Substitutions in a nanobody directed at a bacterial 1,4-alpha-glucan branching enzyme

Target sequence: MAQANKITDHDRIRRWAEERGGRPARVRDTAGRGGGGVLRFDFQEKDEALEEIPWDEFFRIFDENKLALLEQDETASGKTSRFSKFVNR

Starting nanobody sequence: QVKLEESGGGLVQAGGSLRLSCAASERTDGLVAMAWFRQAPGAEREFVAVIWWDDGDTYYADSVKGRFTISRDNAKVTVYLQMNNLKREDTAVYFCAVGPRDYIGGYASDFKYWGQGTQVTVSS

Computed backbone of the complex, before any changes:
Amino acid sequence: MAQANKITDHDRIRRWAEERGGRPARVRDTAGRGGGGVLRFDFQEKDEALEEIPWDEFFRIFDENKLALLEQDETASGKTSRFSKFVNR
Amino acid sequence: QVKLEESGGGLVQAGGSLRLSCAASERTDGLVAMAWFRQAPGAEREFVAVIWWDDGDTYYADSVKGRFTISRDNAKVTVYLQMNNLKREDTAVYFCAVGPRDYIGGYASDFKYWGQGTQVTVSS
């Protein structure tokens, strides 16, 4: 059954992203905000608005801002889901 | 340059239905996913639903799941939003958007081309 999951475990989040070719990133020019930046994944689409950051920095920002990843592992038809979003815990 | 033309908005009583349409001027490799967003007065633009062109996969915001259905007609390069059981909270300007990204998080920045919006007003 396809379900959206709200996850906070760092290893699970990293695996979800890496299995899909995603890299940890933040929106460029947001690092100066009190929360350390606006998090995204950079999937192999060459997004100039994003800057890749180390996983350690990604998860520090993630935890400080009390975020969770809203994701699906598979669609209702059993295919790899292409939807994810950072939400509040 | 892709141009988007929205239609189908209007005034409807609570509990009623509307069907929105969004036609793209051309099919290009920049049309990977198409979405609907909405913006109520004084609010930020809110994700509603997305459809991927290649396989018709969809995702819905929780607030509309079960009531709204996004669909596509690849031959016409057109996306529809069927809105059923409308509520006052659905009152907003509805925008369609398309972009080249395969992975979507419901952020406005995920999409490159935007329509001008069509008003939906739900009265009691």
């Amino acid at each position: 059954m396809a379900q959206a999951n709200k996850i906070t475990d760092h290893d699970r989040i990293r695996r979800w992203a890496e299995e899909r070719g995603g890299r940890p990133a933040r929106v460029r020019d947001t690092a100066g905000r009190g929360g350390g930046g606006v998090l995204r994944f950079d999937f192999q689409e060459k997004d100039e608005a994003l800057e890749e950051i180390p996983w350690d920095e990604f998860f520090r920002i993630f935890d400080e801002n009390k975020l969770a990843l809203l994701e699906q592992d598979e669609t209702a038809s059993g295919k790899t889901s292409r939807f994810s979003k950072f939400v509040n815990r | 340059q892709v141009k988007l033309e929205e239609s189908g908005g209007g005034l409807v009583q609570a509990g009623g239905s509307l069907r929105l349409s969004c036609a793209a001027s051309e099919r290009t490799d920049g049309l990977v996913a198409m979405a609907w967003f909405r913006q109520a007065p004084g609010a930020e633009r809110e994700f509603v639903a997305v459809i991927w062109w290649d396989d018709g996969d969809t995702y819905y915001a929780d607030s509309v799941k079960g009531r709204f259905t996004i669909s596509r007609d690849n031959a016409k390069v057109t996306v529809y939003l069927q809105m059923n059981n409308l509520k006052r909270e659905d009152t907003a300007v509805y925008f369609c958007a398309v972009g080249p990204r395969d992975y979507i998080g419901g952020y406005a920045s995920d999409f490159k081309y935007w329509g001008q919006g069509t008003q939906v007003t739900v009265s009691s």

The site centered on target residues R82 to F86, a loop running into a strand, together with helix residue R20, strand residues R40 and Q72, and loop residues F43, D47, T75 and K79. The nanobody met it with CDR2, CDR3 and framework residue F47. Residues are numbered sequentially along each chain, not by an antibody scheme. All structures and outcomes were computed, and none was tested experimentally. Each mutant was made from the current lead, initially the starting nanobody, and compared with it.

The first mutant combined R101M and D102N in CDR3, where R101 had formed a salt bridge with target D47 and D102 another with target R82. It was predicted to underperform the current lead in binding and was set aside. No reliable pose emerged. Removing both charges at once may have cost too much electrostatic pairing.

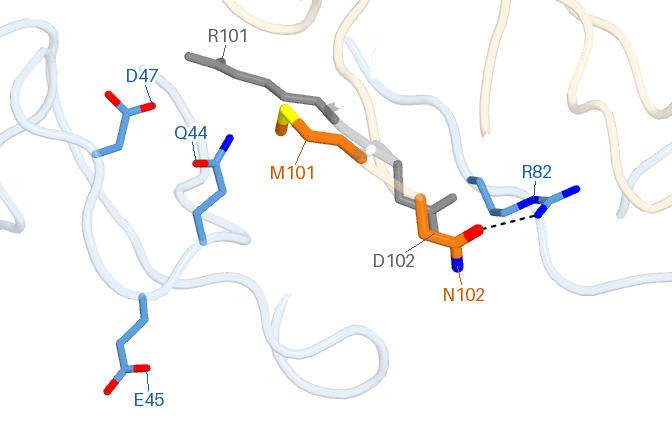
R101M and D102N near target Q44, E45, D47 and R82, with old side chains in gray, new ones in orange and target residues in blue. Each close-up shows one of several predicted models, with close polar atoms joined by dashes; the text counts only contacts that most of the models share.

W52E replaced a CDR2 tryptophan that lay against target R82. Predicted association was strongly disfavored, and the complex could not be modelled with confidence. Although glutamate complements arginine in charge, it probably could not replace the broad ring surface on which an arginine can rest.

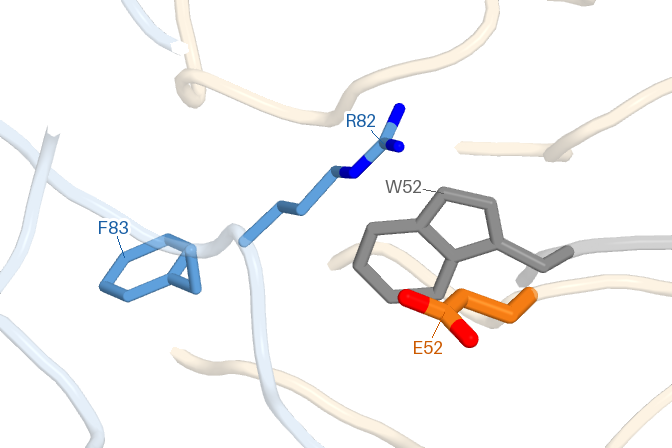
W52E beside target R82 and F83.

Y103P altered a CDR3 tyrosine that touched target R20, F43 and R82. In the prediction, it greatly disfavored complex formation and left the binding mode unresolved. Proline removes the aromatic ring and restricts the backbone, either of which could have unsettled the loop.

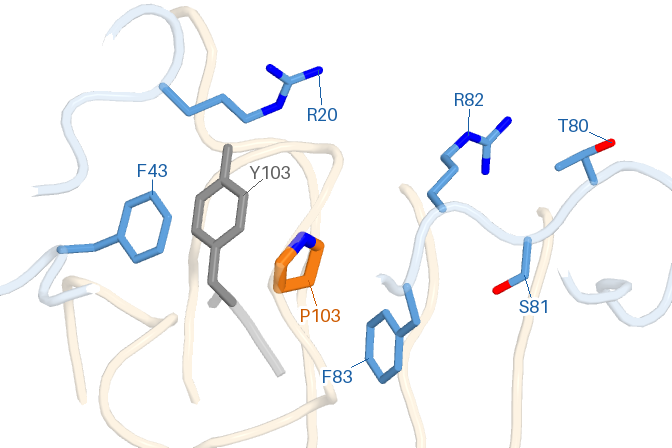
Y103P among target R20, F43 and T80 to F83.

I104Y, G105Q and Y107D were introduced together in CDR3. I104 had made backbone hydrogen bonds with target R82 and S84 and touched F83, while G105 grazed target F83 to K85. Y107 had rested on target R40 and K85 and hydrogen bonded to the F86 backbone. The mutant was computed to underperform the lead, with no dependable pose. Added bulk may have obstructed the backbone pairing, though losing the Y107 ring could also have been responsible.

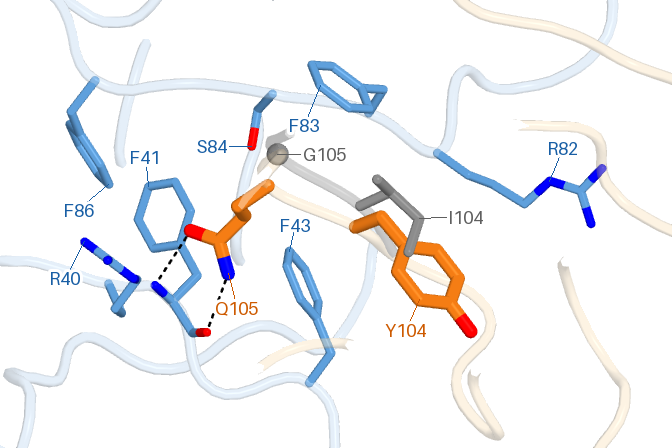
I104Y and G105Q near target R40, F43, R82 to S84 and F86.

D102Y and Y107R replaced the CDR3 residues that paired with target R82 and lay across target R40 and K85, respectively. Predicted affinity fell sharply, and the pose was uncertain. Removing an acid and adding an arginine beside basic target residues was plausibly unfavorable, but the two effects were not separated.

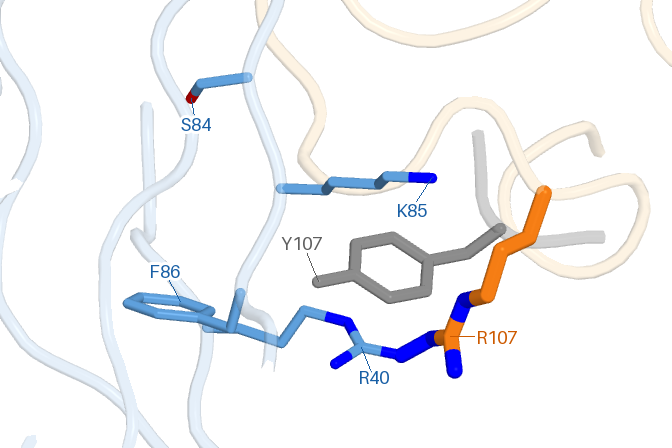
Y107R near target R40 and S84 to F86.

Y59F and R101H changed a CDR2 tyrosine touching target Q72 and F83 and the CDR3 arginine paired with target D47. The modelled nanobody was about as sticky toward the target as the lead, which was retained. F59 kept both contacts and reached target A4, while H101 touched and hydrogen bonded to target Q44. Nanobody W52 also gained contact with target F83, and D102 packed against target R82. These gains may have offset the lost salt bridge.

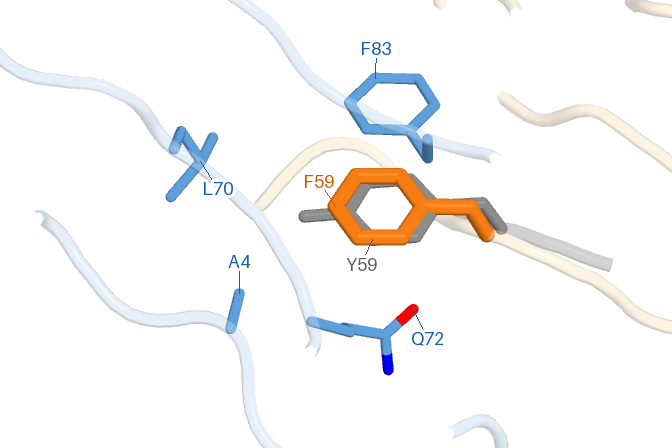
Y59F beside target A4, L70, Q72 and F83.

D57S shortened a CDR2 residue that touched target T75. This mutant was predicted to outperform the lead in binding and replaced it. S57 formed a hydrogen bond with target R82, suggesting that a small hydroxyl fitted this space better than a carboxylate.

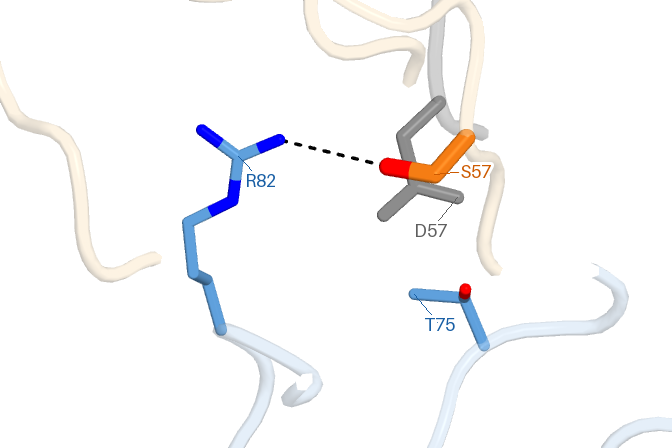
D57S beside target T75 and R82.

W52Q was paired with R101N. In the current lead, W52 lay against target R82 and F83, and R101 was salt bridged to target D47. Computed association was heavily disfavored, and no trustworthy pose was obtained. The result agreed with a need for the ring at nanobody position 52, although the lost salt bridge may have contributed.

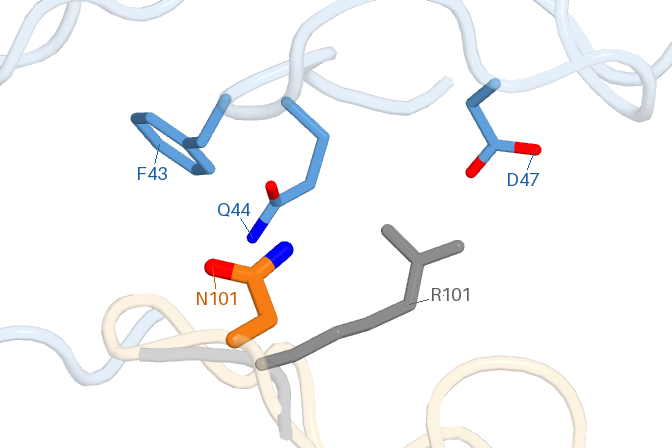
R101N near target F43, Q44 and D47.

The next mutant carried W53L, D102H and I104T. W53 in CDR2 had no persistent target contact, D102 paired with target R82, and I104 touched target F83 while its backbone bonded to R82 and S84. Together the substitutions were predicted to favor complex formation, and all three were carried forward. L53 also lacked lasting contacts, whereas H102 hydrogen bonded to target E45 through both side chain and backbone. T104 kept the backbone bond to target R82, and G105 formed one with target S84. The new bonds may explain the gain, which could not be assigned to one substitution. The salt bridge at nanobody position 102 was evidently dispensable in this combination.

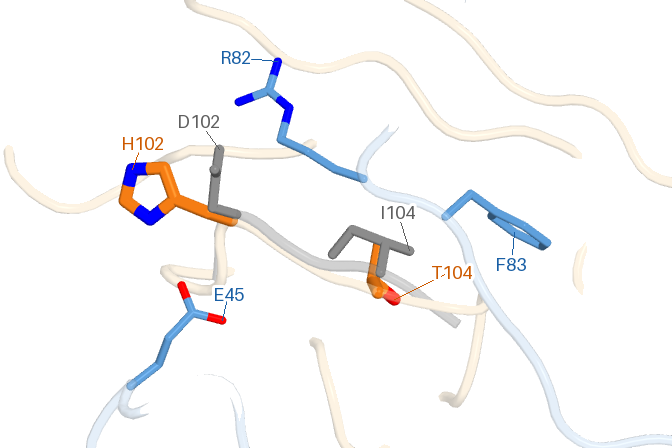
D102H and I104T near target E45, R82 and F83.

Y59R replaced the CDR2 ring that now touched target A4, Q72 and F83. The mutant performed far below the lead in the prediction and could not be placed reliably. A flexible, charged side chain probably suited this largely nonpolar patch poorly.

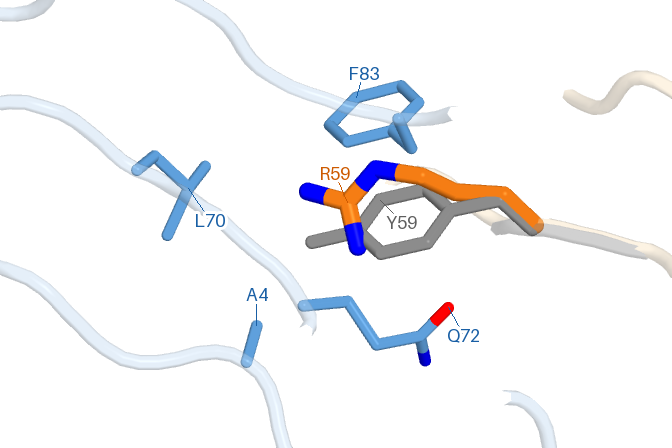
Y59R laid onto the earlier design's pose, beside target A4, L70, Q72 and F83.

S57N enlarged the CDR2 serine that touched target T75 and hydrogen bonded to R82. Predicted affinity dropped steeply, and no well-defined complex resulted. Crowding was a possible cause, but the similarly sized aspartate had been accommodated earlier, so charge or hydrogen bond geometry probably mattered too.

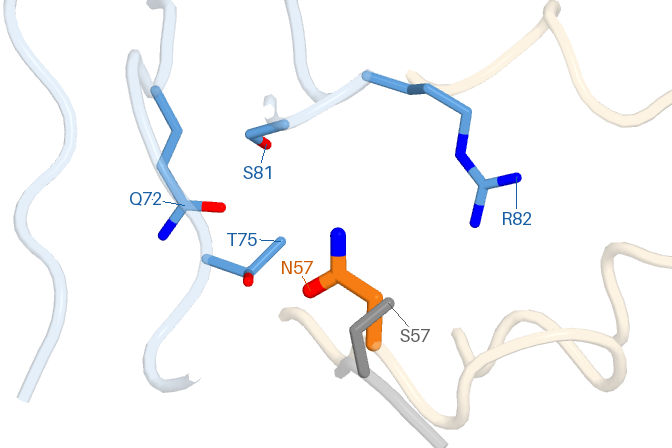
S57N among target Q72, T75, S81 and R82.

P100L replaced a CDR3 proline that only brushed target E45. It made the modelled nanobody stickier toward the target and entered the lead. L100 had no sustained target contact, but neighboring R101 now lay against target E45. Releasing the proline's backbone constraint may have let the loop settle more favorably.

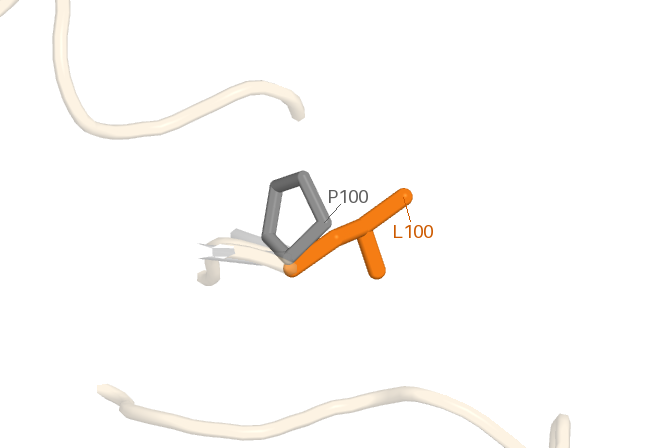
P100L, with no target residue close enough to be drawn.

V32P in CDR1 and A108V in CDR3 changed two residues without stable target contacts. The mutant was predicted to bind better than the lead, and both substitutions were kept. Neither new residue engaged the target steadily, so the contacts did not explain the gain.

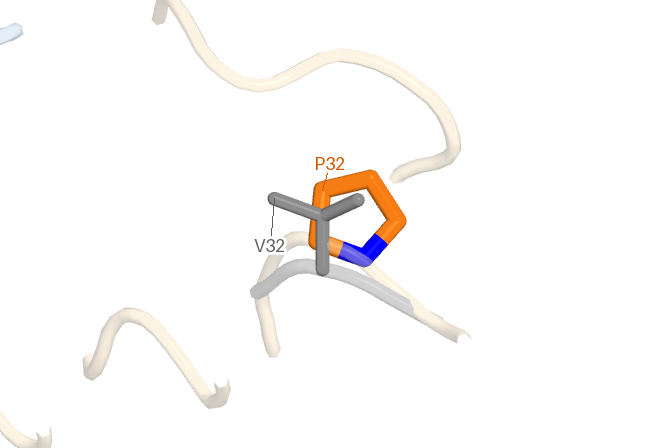
V32P, with no target residue close enough to be drawn.

D55A and Y59F were combined in CDR2, where D55 was salt bridged to target R82 and Y59 touched target A4, Q72 and F83. Predicted association was disfavored relative to the lead. A55 only grazed target R82, and nanobody T104 lost a backbone bond to target S84 that it had regained in the lead. Because F59 preserved the tyrosine's contacts, the missing salt bridge was the likelier cause, though it was not tested alone.

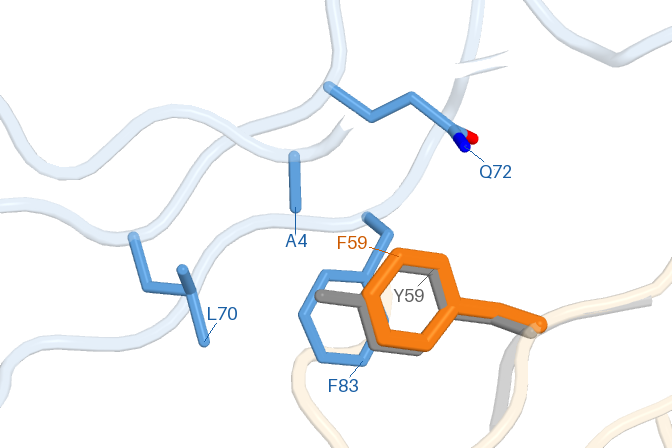
Y59F beside target A4, L70, Q72 and F83.

Y103F and G105N were introduced in CDR3. Y103 had touched target R20, F43 and R82 and made a backbone hydrogen bond to E45, while the G105 backbone paired with target S84. The substitutions were computed to disfavor complex formation strongly, leaving no credible pose. Either the tyrosine hydroxyl mattered or the closely paired backbone could not accommodate a side chain at position 105.

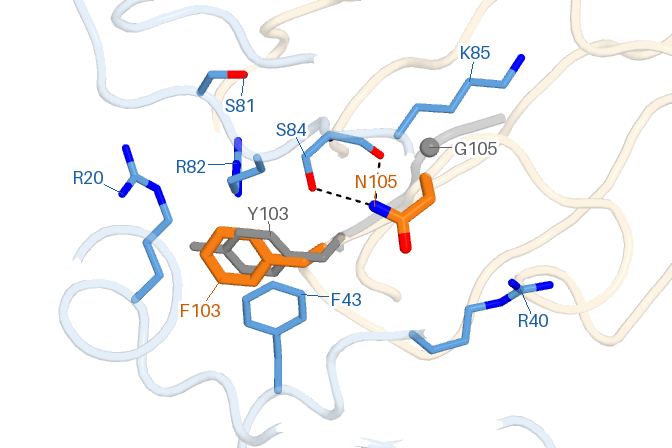
Y103F and G105N near target R20, R40, F43 and S81 to K85.

D55G and R101S replaced the CDR2 aspartate paired with target R82 and the CDR3 arginine that touched target E45 and paired with D47. In the model, the mutant performed far worse than the lead. G55 had no lasting contact, and S101 touched target F43 instead. Nanobody T104 gained contact with target F83, and S109 with target Q44 and L50. However, S57 lost target T75, Y59 lost target A4, and H102 lost its backbone bond to target E45. Without the two salt bridges, the nanobody appeared to shift into a poorer fit.

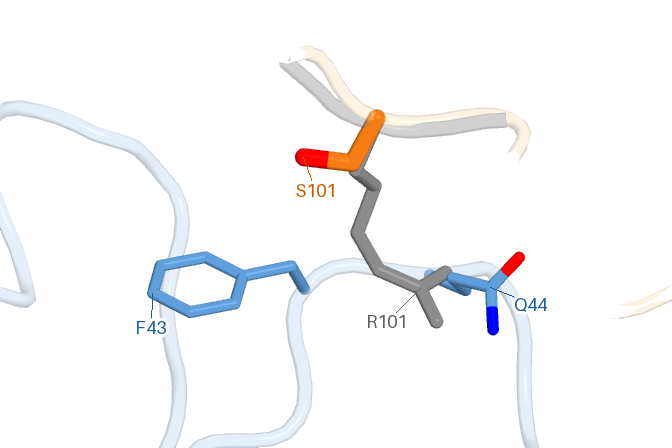
R101S near target F43 and Q44, with the old binder laid onto the new pose.

Y59I placed a branched aliphatic residue where the CDR2 tyrosine spanned target A4, Q72 and F83. Predicted affinity went down, and the lead was unchanged. I59 touched only target F83, and a new contact between nanobody D55 and target K79 did not compensate. Isoleucine apparently lacked the reach and flat surface of the ring.

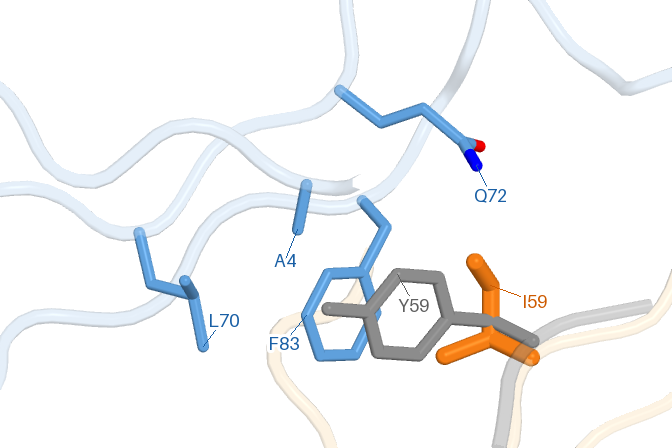
Y59I beside target A4, L70, Q72 and F83.

The best design carried V32P, W53L, D57S, P100L, D102H, I104T and A108V. It was predicted to bind far better than the starting nanobody, with a confidently modelled interface.

Final nanobody sequence: QVKLEESGGGLVQAGGSLRLSCAASERTDGLPAMAWFRQAPGAEREFVAVIWLDDGSTYYADSVKGRFTISRDNAKVTVYLQMNNLKREDTAVYFCAVGLRHYTGGYVSDFKYWGQGTQVTVSS

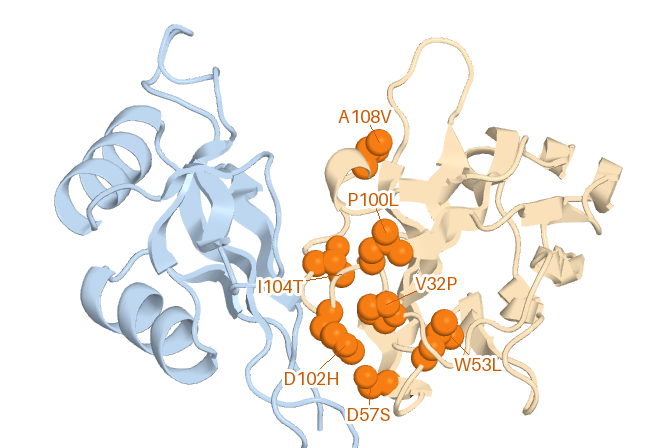
The final complex, with the target in pale blue, the nanobody in pale orange and side chains that differ from the start as orange spheres.

Overall, the predictions favored a binder that surrounded target R82 and F83 with rings and acids. Nanobody W52 covered both, F47 and Y59 lay against F83, and D54 and D55 formed salt bridges with R82, although F47 and D54 were never varied. Position 59 favored an aromatic ring over isoleucine or arginine, and position 57 favored serine over aspartate or asparagine. In CDR3, the preferred arrangement had R101 paired with target D47, H102 bonded to target E45, Y103 against target R20, F43 and R82, and Y107 across target R40 and K85. Nanobody T104 and G105 paired backbone to backbone with target R82 and S84. The predictions argued against replacing the rings at nanobody positions 52, 59 and 103 with nonaromatic residues. On the evidence of combined substitutions only, they also argued against enlarging G105, replacing Y107 with a charged residue, or removing the acid at position 55.